Biochemist: The target is an SGNH/GDSL hydrolase family protein from Pseudomonadota, possibly one domain of it: MFACLIIGDSIGVGMSRAISDRYAGQCDKLVEERATASQILSWRSPNKFYGTTLLAVGSNDEPSRLLALKLTKLRQNIPTQRAIWILPYSRTRAYLINSIAVRFGDETLDLARFQSKDRIHPVDYREVAAVLLP

The starting design is a 72-residue minibinder: SLSGLSKKERKAYVNAFVEKFMEENAAKFEEHGFSESEKEELRKFMRMIAKDYDEEQLEQLKALVYNYLLAN

Computed backbone of the complex, before any changes:
């Protein structure tokens, strides 16, 4: 039995709702509006293996070498077969997060391909979920 | 070993471990242009991550930080 995990900030909240609506909601959720990488790391490490982990983190942090370190540690803490990073609309943060994904051999989904009114949140998370889970 | 320490003693040990790491690598932090505010953010991060770590995990954390921030 493979569980799935959604971990992150407000984007993670939006994704978890859209996935629940589309697929009868089966992922564990470690999500909180406006969560920083450090806050997410403080919650506790997951203690089970996941088939798929969706990471929606980094939008509430300054893009820096310290953010990269924090996200690397976060990824190391998650025992998962498959990891998918949601790249934020910020190109600086997207490049930083993509470099981490490459190091781990993870996948990415770039939010920039989806419409947004505030350049932080997609207008329709269901559209994003449909690409992740066709 | 850390297993015999109270919660207060363990916190102090972790704080000292982090400060020792920062002192040992002061030249590397200067070489890489770390500000005092960046170093303080790093201390807070290491203390938060390490609060329940054993000695092996502390060494692994030290190595991770060194390799990501200081090794070049």
């Amino acid at each position: 039995m493979f569980a799935c995990l959604i971990i992150g900030d407000s984007i993670g909240v939006g994704m978890s709702r859209a996935i629940s609506d589309r697929y009868a909601g089966q992922c564990d959720k470690l999500v909180e509006e406006r969560a920083t990488a450090s806050q997410i790391l403080s919650w506790r490490s997951p203690n089970k293996f996941y088939g798929t982990t969706l990471l929606a983190v980094g939008s509430n942090d300054e893009p820096s070498r310290l953010l990269a370190l924090k996200l690397t540690k976060l990824r190391q803490n998650i025992p998962t077969q498959r990891a998918i990073w949601i790249l934020p609309y910020s190109r600086t943060r997207a490049y930083l997060i993509n470099s981490i994904a490459v190091r781990f051999g993870d996948e990415t989904l770039d939010l920039a391909r989806f419409q947004s009114k505030d350049r932080i949140h997609p207008v329709d998370y269901r559209e994003v979920a449909a690409v992740l889970l066709p | 070993s850390l297993s015999g320490l109270s919660k207060k003693e363990r916190k102090a040990y972790v704080n000292a471990f982090v400060e020792k790491f920062m002192e040992e690598n002061a030249a590397k932090f200067e070489e890489h242009g770390f500000s005092e505010s960046e170093k303080e953010e790093l201390r807070k991060f290491m203390r938060m991550i390490a609060k329940d770590y054993d000695e092996e995990q502390l060494e692994q954390l030290k190595a991770l930080v060194y390799n990501y921030l200081l090794a070049n």

Where do they meet?

Structural biologist: On a helical face of the target, where Leu41, Leu66 and Leu69 offer hydrophobic surface among the positive side chains of Arg65, Lys70, Lys73 and Arg103. The binder covers it mainly with its second and third helices and nearby loops. All structures and outcomes here are computed, with no measured affinities behind them.

Biochemist: The first step is A12K. Binder Ala12, in helix 1, has no stable target contact. Is complex formation predicted to be favoured or disfavoured?

Structural biologist: Neither; it is about unaffected. Lysine makes no lasting contact either, which probably explains the indifference. The starting design remains the running best.

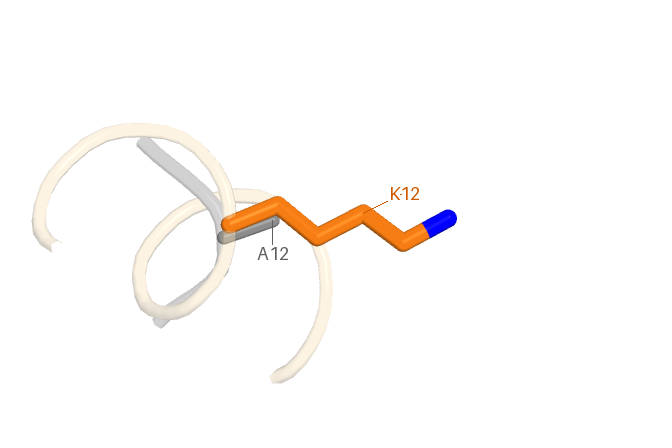
A12K, with no target residue near enough to draw; close-ups show old side chains in gray, new ones in orange and target residues in blue. Dashes in these pictures mark polar contacts in a single prediction; some don't hold up in repeat predictions, and the text doesn't count them.

Biochemist: Next come E41D and L42A in helix 2. Both original residues touch target Leu66, and the glutamate forms a salt bridge with target Lys70. Does this variant retain less predicted affinity than the running best?

Structural biologist: Yes, far less, and it cannot be placed confidently on the target. Shortening both side chains may uncover Leu66 and pull the negative charge away from Lys70.

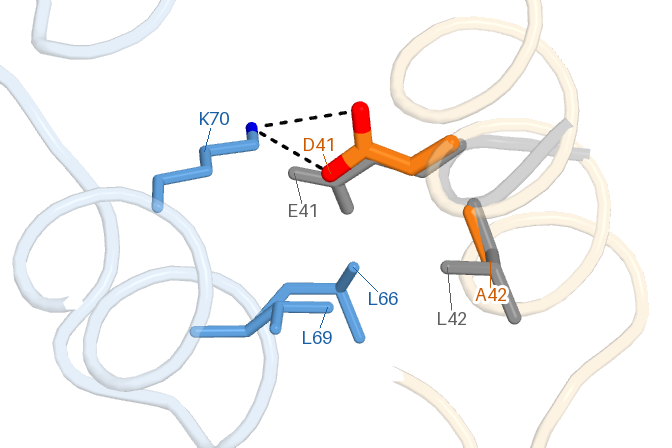
E41D and L42A with target Leu66, Leu69 and Lys70.

Biochemist: Evaluate H32K with L69A. Binder His32, in helix 1, makes a backbone hydrogen bond with target Arg65. Binder Leu69, in helix 3, lies against target Arg65, Leu66 and Leu69.

Structural biologist: It probably underperforms the running best in predicted binding. Lysine keeps the backbone bond, but alanine only grazes Arg65. Lost hydrophobic contact is a plausible cause, though the added positive charge could contribute.

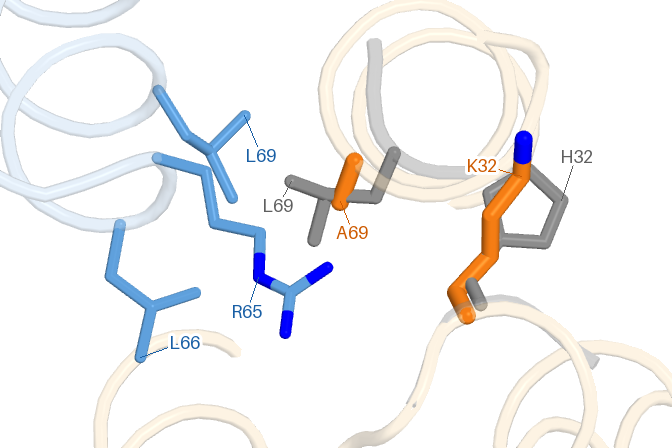
L69A and H32K with target Arg65, Leu66 and Leu69.

Biochemist: Do L42H and I49T weaken or strengthen predicted binding? In helix 2, binder Leu42 touches target Leu66, and binder Ile49 touches target Leu41 and Lys73.

Structural biologist: They weaken it greatly, leaving no reliable binding mode. Both put polar groups against target leucines, which presumably repays little of the cost of shedding water.

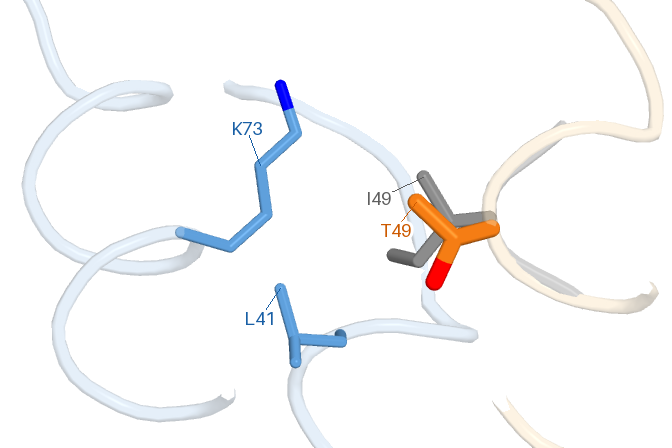
I49T, laid onto the earlier design's pose, with target Leu41 and Lys73.

Biochemist: Now L42F with F45Y. Binder Leu42 covers target Leu66, while binder Phe45, also in helix 2, nestles among target Leu41, Leu69, Lys70 and Lys73. Does the prediction favour or disfavour the complex?

Structural biologist: It strongly disfavours it, and the placement is uncertain. A ring may be too bulky at binder position 42, or the hydroxyl at 45 may lack a partner; this pair cannot tell us which.

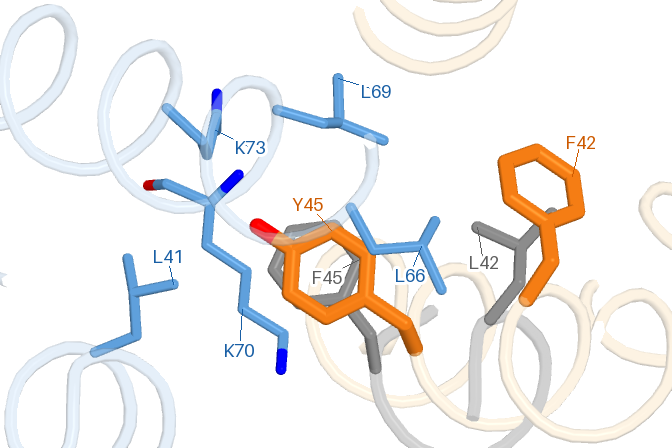
F45Y and L42F with target Leu41, Leu66, Leu69, Lys70 and Lys73.

Biochemist: Take Y68N with L69Y in helix 3. Binder Tyr68 contacts target Leu69, Thr72 and Arg103, hydrogen bonding to the last. Binder Leu69 meets target Arg65, Leu66 and Leu69. Is less affinity expected?

Structural biologist: Yes, much less, and no convincing arrangement emerges. Asparagine offers little hydrophobic surface, and the new tyrosine may crowd the space that leucine fills.

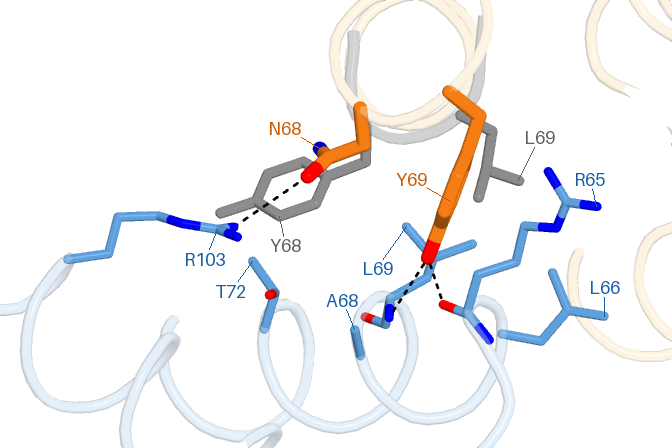
L69Y and Y68N with target Arg65, Leu66, Ala68, Leu69, Thr72 and Arg103.

Biochemist: How does F34Q compare with the running best? Binder Phe34, in the loop before helix 2, rests against target Arg65.

Structural biologist: It is predicted to underperform badly, with no dependable position on the target. This is a lone mutation, so the phenylalanine matters. Its ring may both support the arginine and hold the loop in shape.

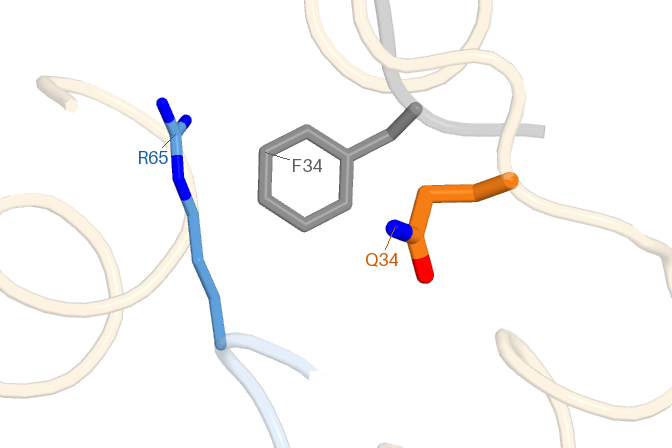
F34Q with target Arg65.

Biochemist: What about L42G with I49M, where the binder's leucine meets target Leu66 and its isoleucine meets target Leu41 and Lys73? Weaker or stronger in the model?

Structural biologist: Much weaker, and the complex is poorly defined. Glycine removes a side chain and tends to destabilize helices, while methionine is more flexible than isoleucine. Either could be responsible.

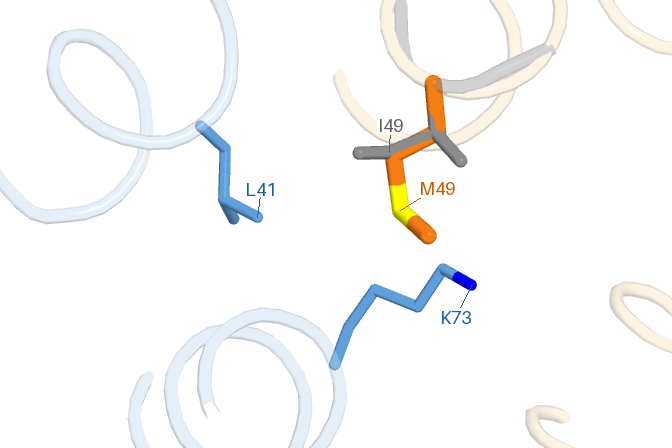
I49M, laid onto the earlier design's pose, with target Leu41 and Lys73.

Biochemist: E38F replaces the helix 2 glutamate that forms a salt bridge with target Arg65. Is the predicted complex favoured or disfavoured?

Structural biologist: Heavily disfavoured. The ring reaches target Leu66, and binder Tyr68 gains a backbone hydrogen bond with Arg65. But the salt bridge goes, binder His32 and Phe34 lose Arg65, and binder Glu41 loses Leu66. The glutamate seems to organize this whole corner.

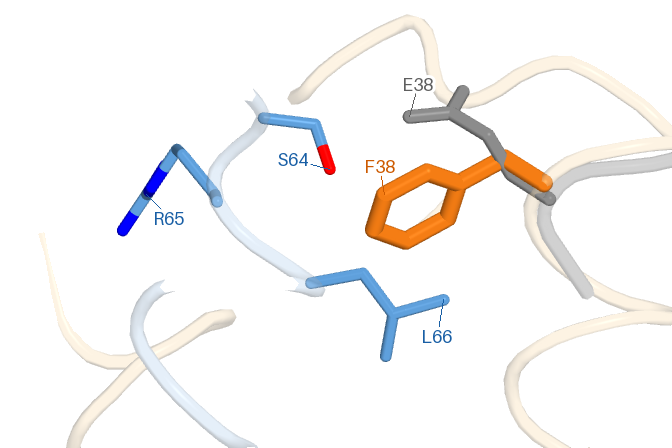
E38F with target Ser64, Arg65 and Leu66.

Biochemist: Now F45Y with L69A. Binder Phe45 sits among target Leu41, Leu69, Lys70 and Lys73, and binder Leu69 against target Arg65, Leu66 and Leu69. Does predicted affinity fall below the running best's?

Structural biologist: Yes, far below, with no trustworthy pose. L69A kept a pose alongside H32K, whereas both F45Y variants lose theirs. That casts suspicion on the hydroxyl, although F45Y never appears alone.

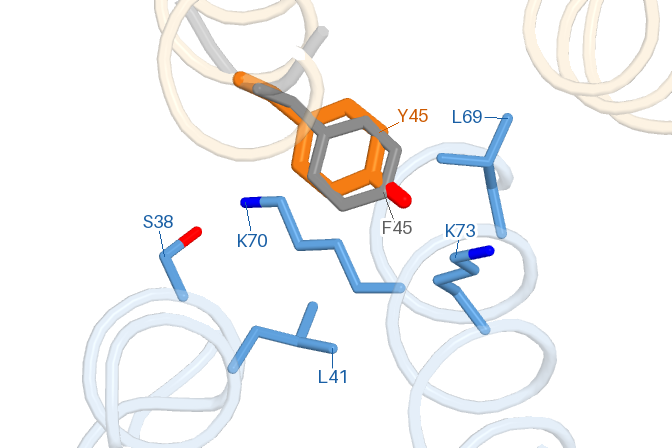
F45Y with target Ser38, Leu41, Leu69, Lys70 and Lys73.

Biochemist: Evaluate F34D with L64K. Binder Phe34 leans on target Arg65; binder Leu64, in helix 3, touches target Leu69, Lys73 and Gln76.

Structural biologist: It should underperform by a wide margin, and the model cannot settle on a complex. Losing the ring may suffice, as F34Q suggests, and the new lysine could also be repelled by target Lys73.

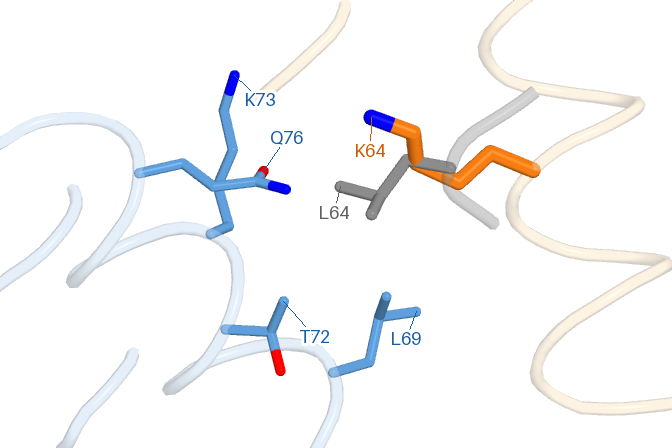
L64K with target Leu69, Thr72, Lys73 and Gln76.

Biochemist: E38D and Y53D alter the binder's salt bridge with target Arg65 and its hydrogen bond to target Lys73, made from the loop after helix 2. Does modelled binding weaken or strengthen?

Structural biologist: It weakens sharply. Neither aspartate holds a target contact, and the binder shifts: its His32 and Phe34 lose Arg65, and its Leu42 loses target Leu66. Aspartate's charge suits these partners, but it may be too short.

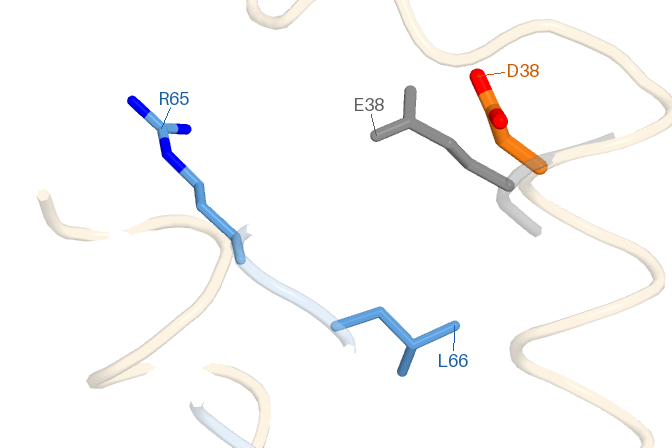
E38D with target Arg65 and Leu66.

Biochemist: Consider E41K with L69M. Binder Glu41 touches target Leu66 and pairs with target Lys70; binder Leu69 contacts target Arg65, Leu66 and Leu69. Is association predicted to be favoured or disfavoured?

Structural biologist: Strongly disfavoured, with no clear docking position. Reversing the charge beside Lys70 probably turns attraction into repulsion, though methionine's share is unknown.

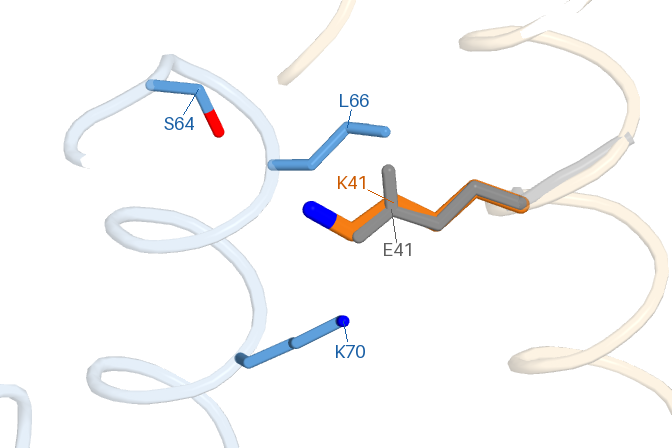
E41K, laid onto the earlier design's pose, with target Ser64, Leu66 and Lys70.

Biochemist: F34Y adds a hydroxyl to the binder ring lying against target Arg65. Does the variant retain less computed affinity?

Structural biologist: Yes, far less. Tyrosine keeps the packing and adds a hydrogen bond to Arg65, but binder Glu38 loses its salt bridge there. The hydroxyl may compete for the arginine, so an extra hydrogen bond need not be a net gain.

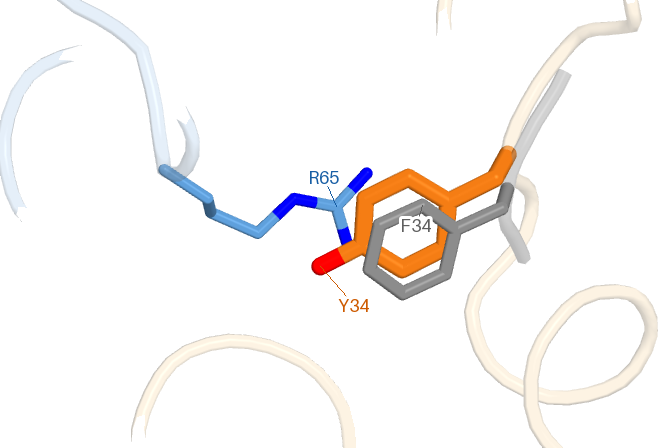
F34Y with target Arg65.

Biochemist: How does K44E compare with the running best? Binder Lys44, in helix 2, has no stable target contact.

Structural biologist: It probably outperforms it in predicted binding, and becomes the new running best. Glutamate makes no lasting contact either, and binder Leu69 loses target Leu66, so contacts do not explain the gain. A more negative binder may suit this positively charged site at longer range.

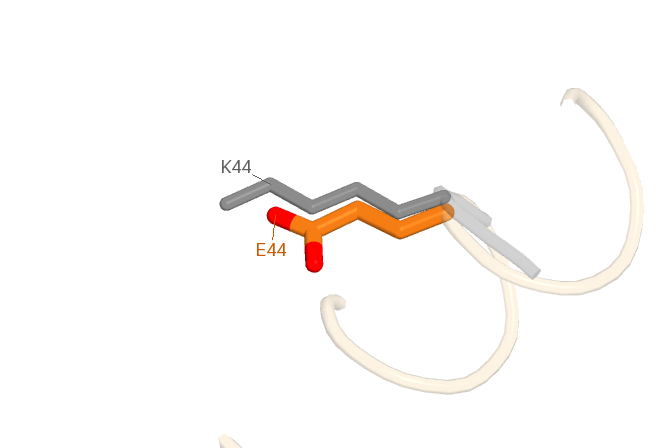
K44E, with no target residue near enough to draw.

Biochemist: On that background, F34P and L42Y replace the binder residues against target Arg65 and Leu66, respectively. Do they weaken or strengthen predicted binding?

Structural biologist: They weaken it severely. The tyrosine touches target Leu66 and Leu69, and binder Phe45 gains Leu66. But proline holds no contact, and Arg65 loses its bonds with binder His32, Gly33 and Glu38. The extra packing apparently cannot make up for that.

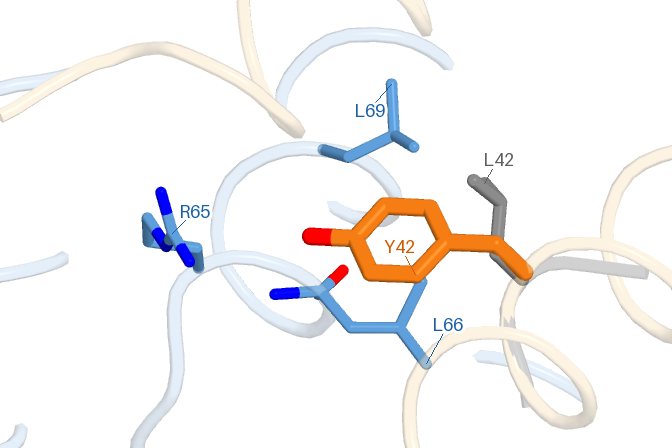
L42Y with target Arg65, Leu66 and Leu69.

Biochemist: Next is A12K with Y68V. Binder Ala12 has no steady target partner, while binder Tyr68 lies against target Leu69, Thr72 and Arg103. Is the modelled complex favoured or disfavoured?

Structural biologist: Favoured, and both mutations join K44E in the running best. Valine keeps Leu69 and Thr72 but gives up Arg103. Binder Glu38 gains contact with target Leu66, and binder Leu64 with target Gln76. Lys12 still makes no stable contact and was neutral alone on the starting design, so valine is the likelier cause, perhaps by letting the helices settle more snugly.

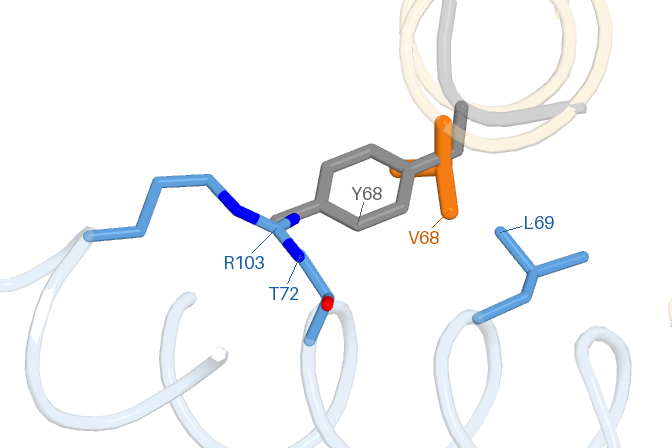
Y68V with target Leu69, Thr72 and Arg103.

Biochemist: Take N25F with L64M. Binder Asn25, in helix 1, has no regular target contact; binder Leu64 touches target Leu69, Lys73 and Gln76. Is less affinity predicted than for the running best?

Structural biologist: Yes, it retains less, so neither is kept. Methionine holds Leu69 and Lys73 but loses Gln76, and phenylalanine finds no lasting target partner. Leucine's branched shape may fit better, though an effect of N25F on the binder's fold remains possible.

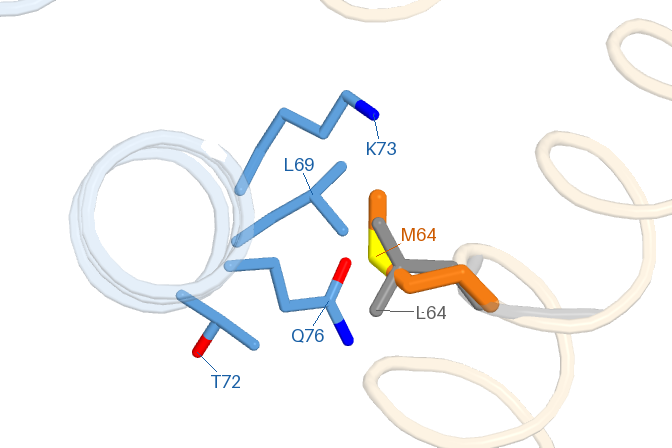
L64M with target Leu69, Thr72, Lys73 and Gln76.

Biochemist: Evaluate E38D with L64E. Binder Glu38 pairs with target Arg65 and touches target Leu66, while binder Leu64 meets target Leu69, Lys73 and Gln76.

Structural biologist: It is expected to underperform greatly. Aspartate loses the salt bridge and only brushes Leu66. The new glutamate hydrogen bonds to Gln76 but gives up leucine's packing. Binder Gly33 also loses its bond to Arg65, and binder Ile49 loses target Leu41. Negative charge seems no substitute for reach and hydrophobic fit.

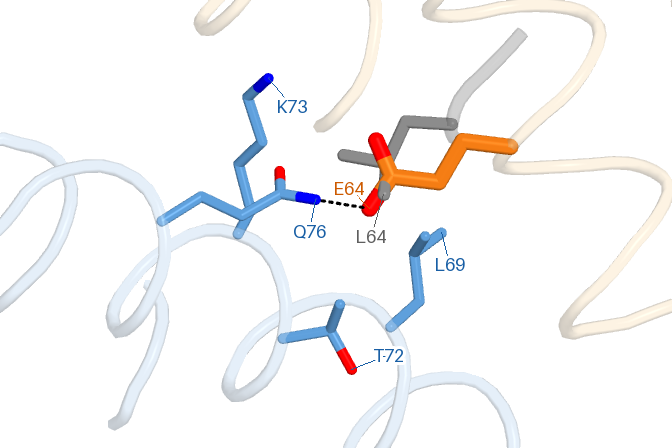
L64E with target Leu69, Thr72, Lys73 and Gln76.

Biochemist: Which design is best overall?

Structural biologist: The one carrying A12K, K44E and Y68V, which has a confidently modelled interface and is predicted to bind far better than the start: SLSGLSKKERKKYVNAFVEKFMEENAAKFEEHGFSESEKEELREFMRMIAKDYDEEQLEQLKALVYNVLLAN

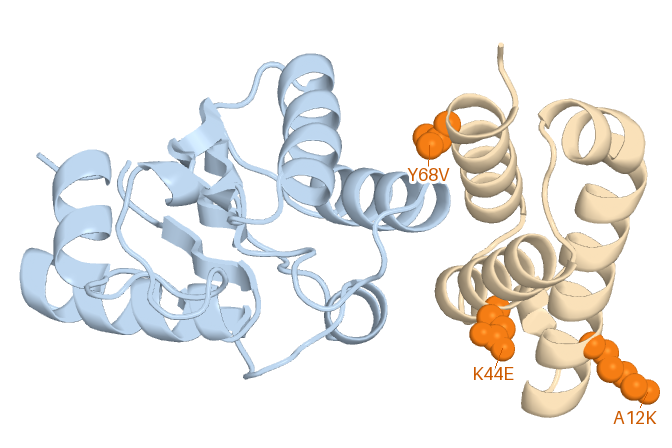
The final complex, with the target in pale blue, the binder in pale orange and side chains that differ from the start as orange spheres.

Biochemist: What does this target want from a binder?

Structural biologist: The predictions favour a hydrophobic centre with well-placed polar partners around it. Binder Leu42, Phe45, Ile49, Leu64, Val65 and Leu69 together cover target Leu41, Leu66 and Leu69, with binder Met48 beside target Ser38, Leu41 and Ser42. A compact valine appears to suit binder position 68, where contact with target Arg103 is dispensable.

Target Arg65 is best met by binder Phe34, the full length of Glu38, and backbone hydrogen bonds involving His32 and Gly33. Binder Glu41 pairs with target Lys70, and binder Tyr53 hydrogen bonds to target Lys73. Glutamate is preferred to lysine at binder position 44, even without direct contact.

The clearest things to avoid are replacing binder Phe34, even with tyrosine, and trading Glu38 for a hydrophobic ring. The predictions also discourage shortening either glutamate that forms a salt bridge, reversing the charge at binder position 41, and putting polar or ill-fitting side chains in the centre, though those lessons rest on paired mutations and are less certain for any one position.